# Fitting a helical minibinder to a charged site on arsenate reductase

This site asks a binder to handle two kinds of chemistry at once. On one side, loops rich in lysine and arginine carry positive charge, with a few glutamates among them. On the other, short helices mix small polar side chains with methionine and proline. A binder must make up for the water it strips from the charged groups while also fitting the neighbouring surface.

The target is arsenate reductase from an unclassified Bacteroidota organism, possibly a single domain of it. All structures and binding effects here are predictions, not measurements, and may be mistaken.

Target sequence: MIKMYIKPTCSTCRTAMQMAKECETEIEMIEYLIDTPSEKELLELTQQLGVKPFDLVRTKESLYKEKYEGKKISDKQWLKILHKNPILIERPIITDGTHAIIGRPPTLIADFLNKKQKTKKKSK

Starting binder, 90 residues: SRLIRRMEELKRAIEARDARRIVRDTRIVIRVAERYMREHPDVSREERIMLENLVIVLRDFLRNLERARYYYADMLDALDELIALMRANQ

The binder's helix 3 lies along target residues Ser11 to Glu22 and reaches Pro106 and Thr107. Its helix 4 faces the target's Lys7, Arg58, Lys60, Arg91 and Arg104. Every edit is to the binder, and each variant is built on, and compared with, the best design so far.

## 1. p.Leu54Met and p.Leu76Met

From what the model says, p.Leu54Met with p.Leu76Met likely diminishes binding. Leu54 in helix 3 only grazes the target's Ser11, as Leu76 in helix 4 does the target's Lys60. With methionines, the model cannot place the binder reliably. Such marginal contacts explain little, though the leucines may support the binder's own fold. Both stay.

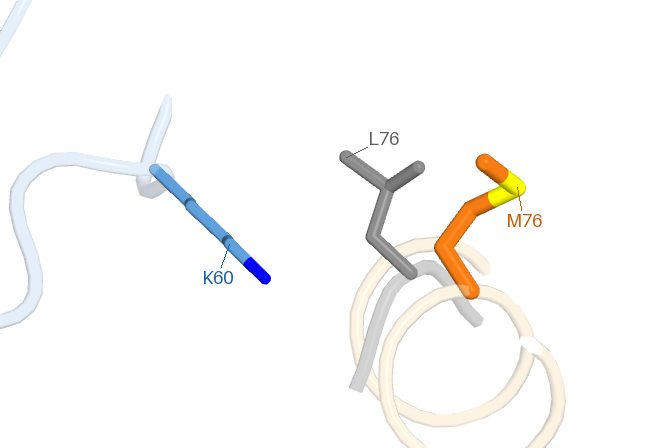
p.Leu76Met near the target's Lys60, with the old side chain gray, the new one orange and target residues blue. Throughout, dashed lines are the polar contacts of just the one model drawn; the text counts only contacts that most of the models share.

## 2. p.Ile49Ala

Model output for p.Ile49Ala: impaired binding to the target. Ile49 in helix 3 rests against the target's Thr15 and Gln18, whereas the alanine variant has no dependable binding geometry. A lone methyl group is probably too short to cover this stretch of target helix. The edit is dropped.

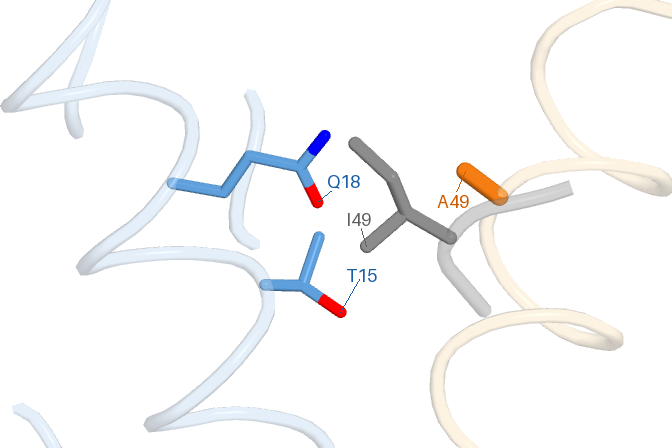
p.Ile49Ala beside the target's Thr15 and Gln18.

## 3. p.Met50Asn and p.Asp77Gln

Think of p.Met50Asn with p.Asp77Gln as a predicted downgrade to binding. Met50 in helix 3 lies against the target's Thr15 and Pro106, and Asp77 in helix 4 forms salt bridges with the target's Arg58, Lys60 and Arg104. The variant's placement is uncertain. Losing either the nonpolar surface or the negative charge could be responsible, and neither edit is kept.

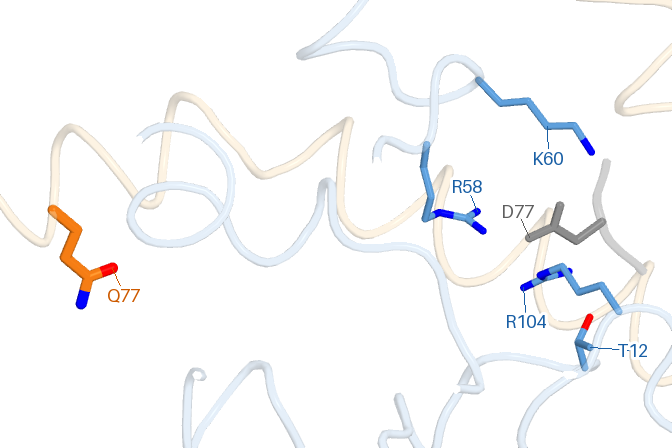
p.Asp77Gln laid onto the earlier design's pose, with the target's Arg58, Lys60 and Arg104.

## 4. p.Ala73Asp and p.Asp77Gln

The model suggests that p.Ala73Asp with p.Asp77Gln likely weakens binding. Ala73 in helix 4 sits against the target's Lys60 and Glu61, so an aspartate there could be repelled by Glu61. Meanwhile, glutamine again removes the charge at binder position 77. No reliable complex emerges to tell these explanations apart, and both edits are discarded.

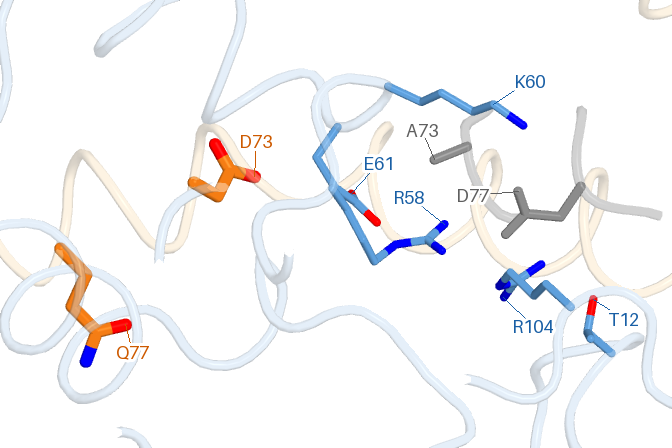
p.Ala73Asp and p.Asp77Gln laid onto the earlier design's pose, near the target's Arg58, Lys60, Glu61 and Arg104.

## 5. p.Glu46Gln and p.Ala78Glu

Model output for p.Glu46Gln with p.Ala78Glu: poorer binding. Glu46 in helix 3 leans on the target's Met19 and Thr107, while Ala78 in helix 4 just brushes the target's Ser11. The variant does not dock convincingly. Glutamine preserves the shape of glutamate, so crowding at position 78 is plausible, but that edit is not tested alone. Neither is retained.

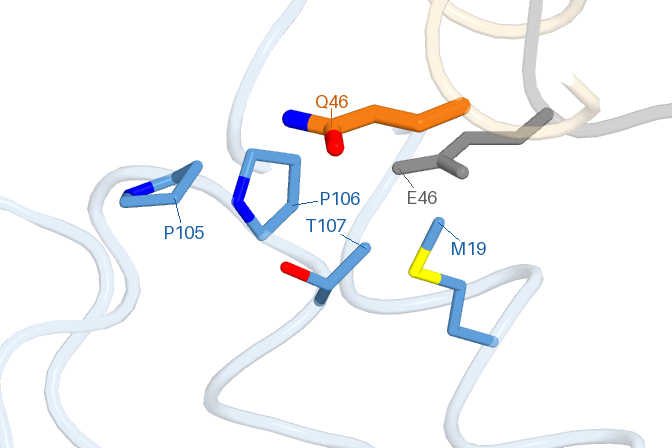
p.Glu46Gln near the target's Met19, Pro106 and Thr107.

## 6. p.Ala73Ser and p.Leu85Val

Think of p.Ala73Ser with p.Leu85Val as an expected upgrade to binding. Where Ala73 simply touches the target's Lys60 and Glu61, serine hydrogen-bonds to Glu61, a natural partner for a small donor. Position 85, further along helix 4, makes no lasting target contact with either side chain.

Elsewhere, the binder's Tyr70 gains contacts with the target's Lys7 and Thr9, while helix 3 loses some packing on Ser11, Arg14 and Met19. The serine's bond is an attractive explanation, but credit belongs to the pair. Both edits are carried forward.

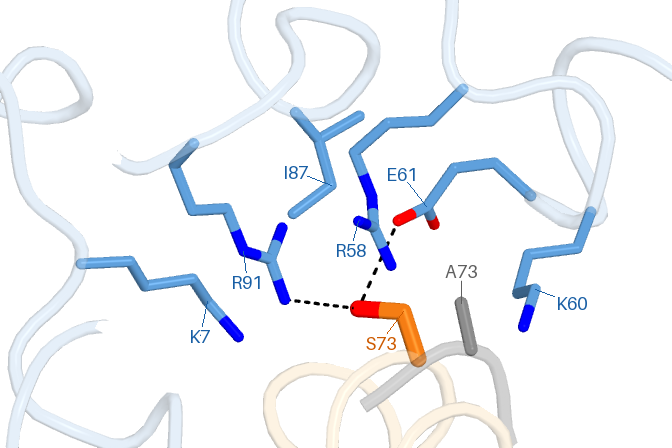
p.Ala73Ser among the target's Arg58, Lys60 and Glu61.

## 7. p.Ile49Leu

From what the model says, p.Ile49Leu likely has little effect on binding. In the best design so far, Ile49 no longer touches the target consistently, and leucine restores packing on the target's Gln18. Other helix 3 contacts appear, but the binder's Asp77 loses a salt bridge to the target's Arg91. These changes may cancel out. Isoleucine stays.

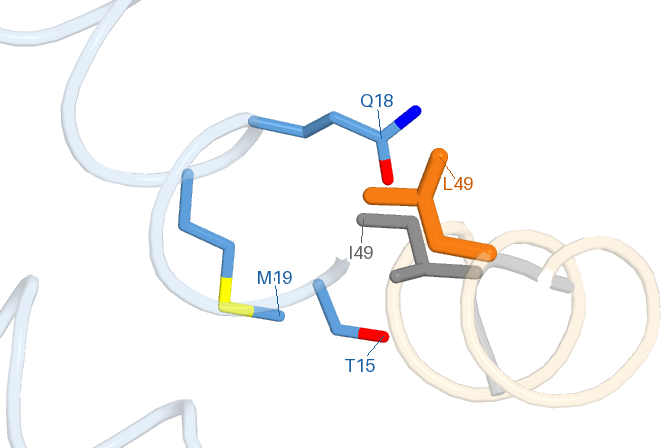
p.Ile49Leu near the target's Thr15, Gln18 and Met19, with the old binder laid onto the new pose.

## 8. p.Val57Asp

Model output for p.Val57Asp: severely impaired binding. Val57 in helix 3 makes only glancing contact with the target's Thr9, yet with aspartate the model finds no trustworthy placement. The lost contact is too minor to explain this. A carboxylate may be costly to strip of water here, and aspartate also favors helices poorly. The edit is dropped.

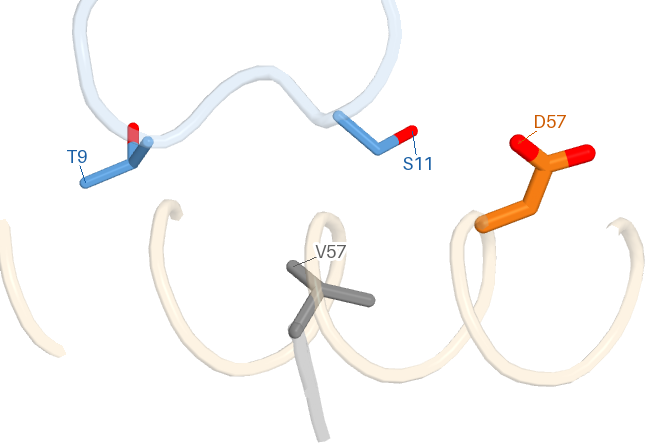
p.Val57Asp laid onto the earlier design's pose, beside the target's Thr9 and Ser11.

## 9. p.Leu76Pro and p.Asp77Leu

Think of p.Leu76Pro with p.Asp77Leu as a major predicted downgrade. Leu76 hardly reaches the target's Lys60, but Asp77 pairs with the target's Arg58, Lys60, Arg91 and Arg104. The variant has no well-defined bound position. Proline can break helix 4, and leucine cannot balance those positive charges, so either might suffice. Both are discarded.

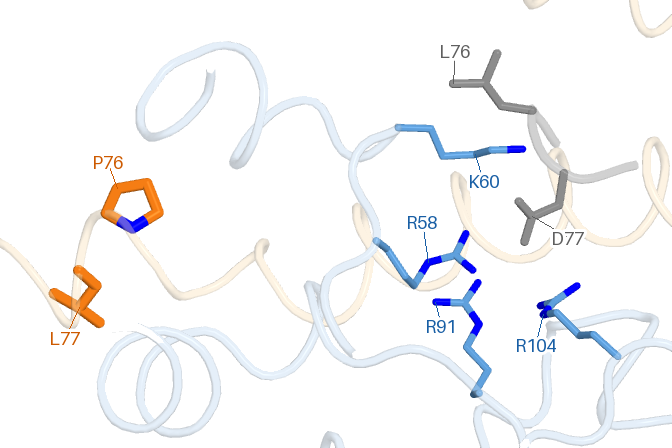
p.Leu76Pro and p.Asp77Leu laid onto the earlier design's pose, with the target's Arg58, Lys60, Arg91 and Arg104.

## 10. p.Val57Tyr

According to the model, p.Val57Tyr likely diminishes binding. Valine skims the target's Thr9, whereas tyrosine lies against Ser11, and the binder shifts. Helix 3 gains contacts with the target's Gln18 and Met19, but the binder's Asn53 loses its packing on Ser11 and its Tyr70 lets go of Lys7. In this setting, accommodating the ring seems to cost more than it returns. Valine stays.

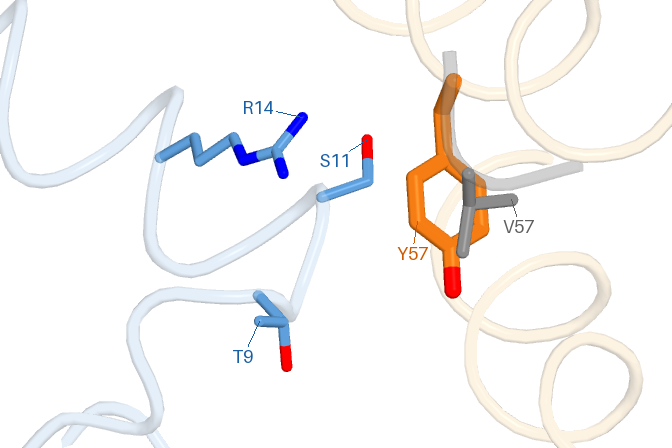
p.Val57Tyr near the target's Thr9, Ser11 and Arg14.

## 11. p.Val57Leu and p.Ser73Ala

Model output for p.Val57Leu with p.Ser73Ala: weaker binding. Leucine makes fuller contact with the target's Thr9 than valine does. Alanine returns to resting on the target's Lys60 and Glu61, without serine's hydrogen bond. Helix 3 gains contacts with the target's Arg14 and Gln18, while the binder's Asp77 loses Arg91. The result fits a useful role for Ser73 without isolating it. Neither edit is kept.

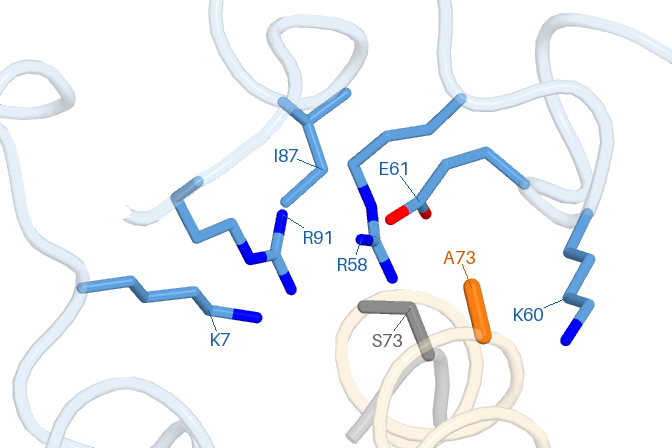
p.Ser73Ala among the target's Arg58, Lys60 and Glu61.

## 12. p.Glu46Val

Think of p.Glu46Val as a roughly neutral edit for predicted binding. Glu46 has no persistent target contact at this stage, while valine meets the target's Met19, a suitable nonpolar partner. Helix 3 also gains packing on Ser11, Arg14 and Gln18, but the salt bridge from the binder's Asp77 to Arg91 disappears, perhaps offsetting this. Glutamate stays.

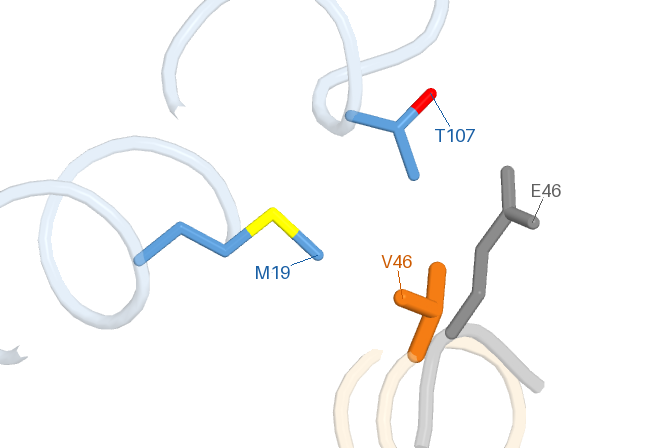
p.Glu46Val near the target's Met19 and Thr107, with the old binder laid onto the new pose.

## 13. p.Ile49Leu and p.Val57Tyr

From what the model says, p.Ile49Leu with p.Val57Tyr likely enhances binding. Leucine reaches the target's Gln18, which isoleucine does not steadily touch, and tyrosine turns a glancing contact with Thr9 into real packing. The binder shifts: its Glu46 meets Met19 and its Asn53 hydrogen-bonds to Gln18. Its Tyr70 leaves Lys7 and Thr9, and its Arg17 approaches the like-charged Lys65.

Separately, these edits are predicted to be neutral and harmful, respectively, so the benefit depends on their combination. Two turns apart on helix 3, they may seat it in a way neither does alone. Both are carried forward.

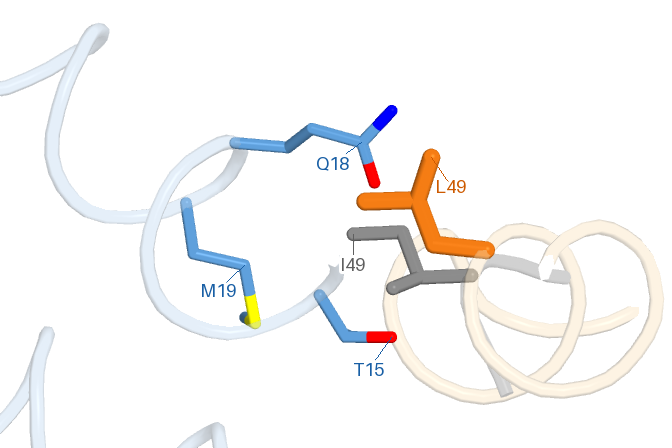
p.Ile49Leu beside the target's Thr15, Gln18 and Met19, with the old binder laid onto the new pose.

## 14. p.Glu81Asp

Model output for p.Glu81Asp: improved binding to the target. Glu81 in helix 4 hydrogen-bonds to the target's Thr12, forms a salt bridge with Arg104 and rests against both. Aspartate keeps the polar interactions without the packing, perhaps with less flexibility to give up on binding. The binder's Arg17 also moves away from the target's Lys65, although its Ser73 loses contacts with Arg58 and Lys60. The edit is kept.

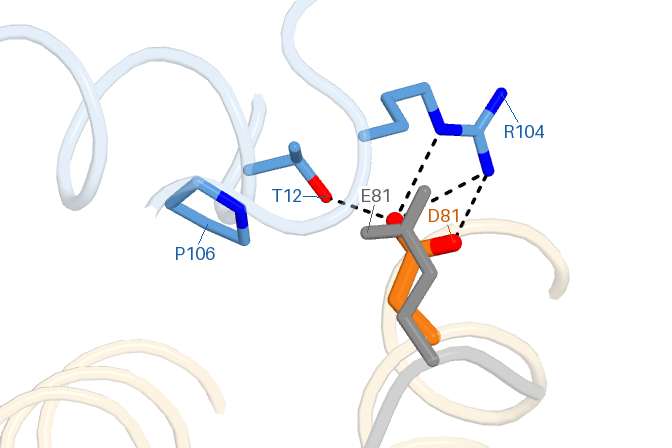
p.Glu81Asp with the target's Thr12, Arg104 and Pro106.

## 15. p.Arg69Glu

Think of p.Arg69Glu as making little difference to modelled binding. Arg69 in helix 4 now has no regular target partner, and glutamate hydrogen-bonds to the target's Ser62. Helix 4 gains some packing, while the binder's Glu46 loses a hydrogen bond to the Thr107 backbone. Tolerance of a charge reversal suggests a peripheral position. Arginine stays.

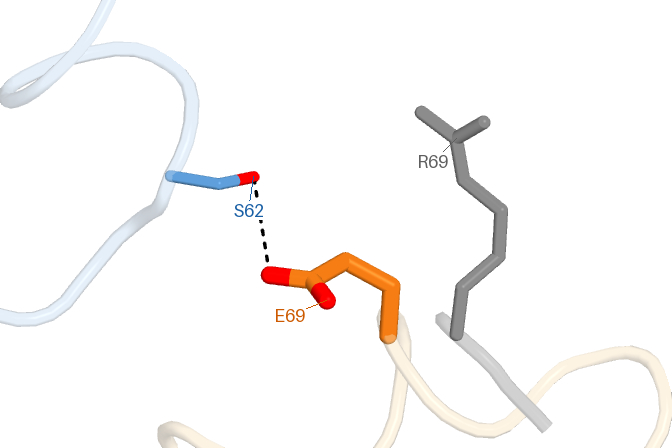
p.Arg69Glu beside the target's Ser62.

## 16. p.Asp74Leu

The model indicates that p.Asp74Leu likely diminishes binding sharply. Asp74 in helix 4 forms salt bridges with the target's Lys7, Arg58 and Arg91 and touches Cys10. With leucine, the complex cannot be modelled with confidence. A hydrocarbon would leave these clustered positive charges without their partner, and this single edit points to Asp74 as an anchor. Aspartate stays.

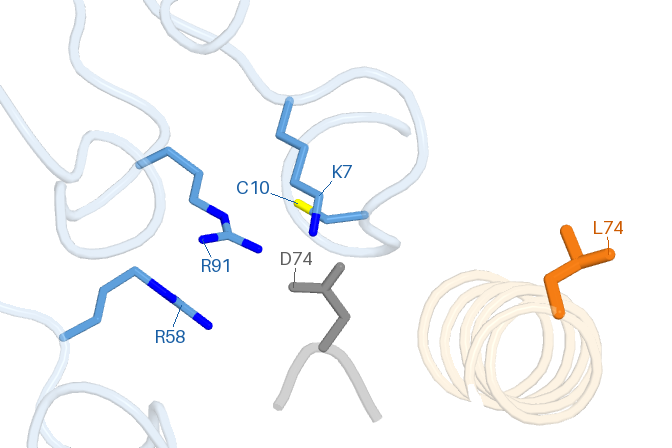
p.Asp74Leu laid onto the earlier design's pose, among the target's Lys7, Cys10, Arg58 and Arg91.

## 17. p.Asp77Glu

Model output for p.Asp77Glu: essentially unaltered binding. The longer acid keeps salt bridges to the target's Arg58 and Arg104, trades Lys60 for Arg91 and approaches the negatively charged Glu90. This cluster appears to offer alternative partners, so charge may matter more than length at position 77. The edit is not adopted.

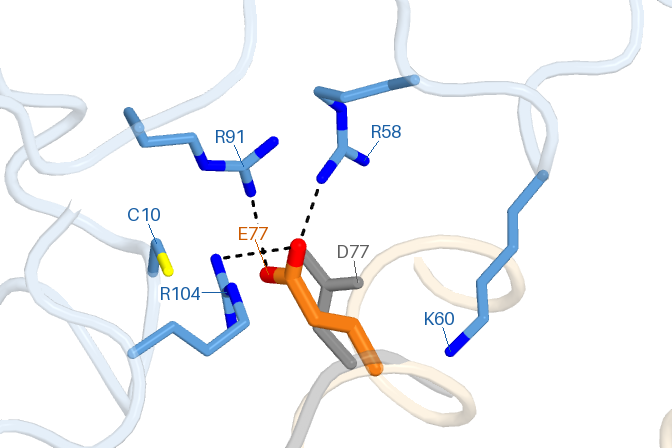
p.Asp77Glu among the target's Arg58, Lys60, Arg91 and Arg104.

## 18. p.Glu46Val

Think of p.Glu46Val, in this background, as a predicted upgrade. Glu46 now lies against the target's Met19 and Thr107 and hydrogen-bonds to the Thr107 backbone. Valine gives up that bond but keeps the packing, plausibly sparing the cost of partly burying a charge.

The binder's Ser73 regains a hydrogen bond to Arg58, and its Asp77 gains a backbone hydrogen bond with Arg104, though it also nears Glu90. Since the same edit is about neutral in variant 12, its value seems to depend on the intervening changes. It is kept.

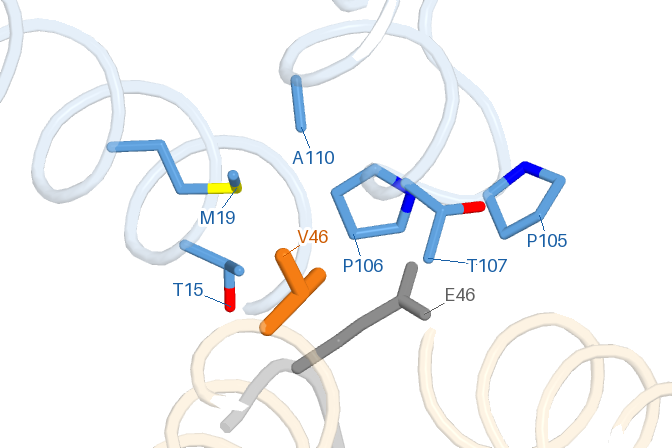
p.Glu46Val near the target's Met19, Pro106 and Thr107.

## The resulting design and what this target wants

Variant 18 is the best design overall, combining p.Glu46Val, p.Ile49Leu, p.Val57Tyr, p.Ala73Ser, p.Glu81Asp and p.Leu85Val. It is predicted to bind far better than the starting design, with a confidently modelled interface.

Final sequence: SRLIRRMEELKRAIEARDARRIVRDTRIVIRVAERYMREHPDVSRVERLMLENLVIYLRDFLRNLERARYYYSDMLDALDDLIAVMRANQ

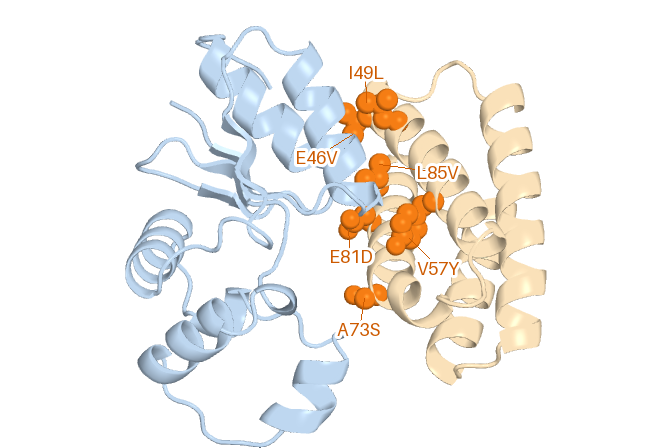
The whole final complex, with the target pale blue, the binder pale orange and side chains that differ from the start as orange spheres.

On binder helix 4, the predictions favor acids facing the target's basic loops. Asp74 has the clearest support, pairing with Lys7, Arg58 and Arg91. Position 77 accepts aspartate or glutamate against Arg58 and Arg104, while position 81 prefers the shorter aspartate beside Thr12 and Arg104. The binder's Asp80, never varied, pairs with Lys60. Its small, polar Ser73 hydrogen-bonds to Arg58 and Glu61, and its Val85 ends up against Pro105 and Thr107, although these two edits are only introduced together.

On helix 3, the predictions favor mostly uncharged packing: Val46 on the target's Met19 and Thr107, Met50 on Pro106, and Leu49 and Tyr57, as a pair, on Gln18 and Ser11. The binder's unedited Asn53 hydrogen-bonds to Ser11, Arg14, Thr15 and Gln18, and its Arg45 pairs with Glu22.

The predictions argue against leucine at binder position 74, aspartate at 57, alanine at 49 and tyrosine at 57 without Leu49. Removing the charge at 77 and placing proline in helix 4 also look risky, though both are tested only alongside other edits. Added contacts do not by themselves ensure better predicted binding here, and an edit is worth retesting once the binder has shifted.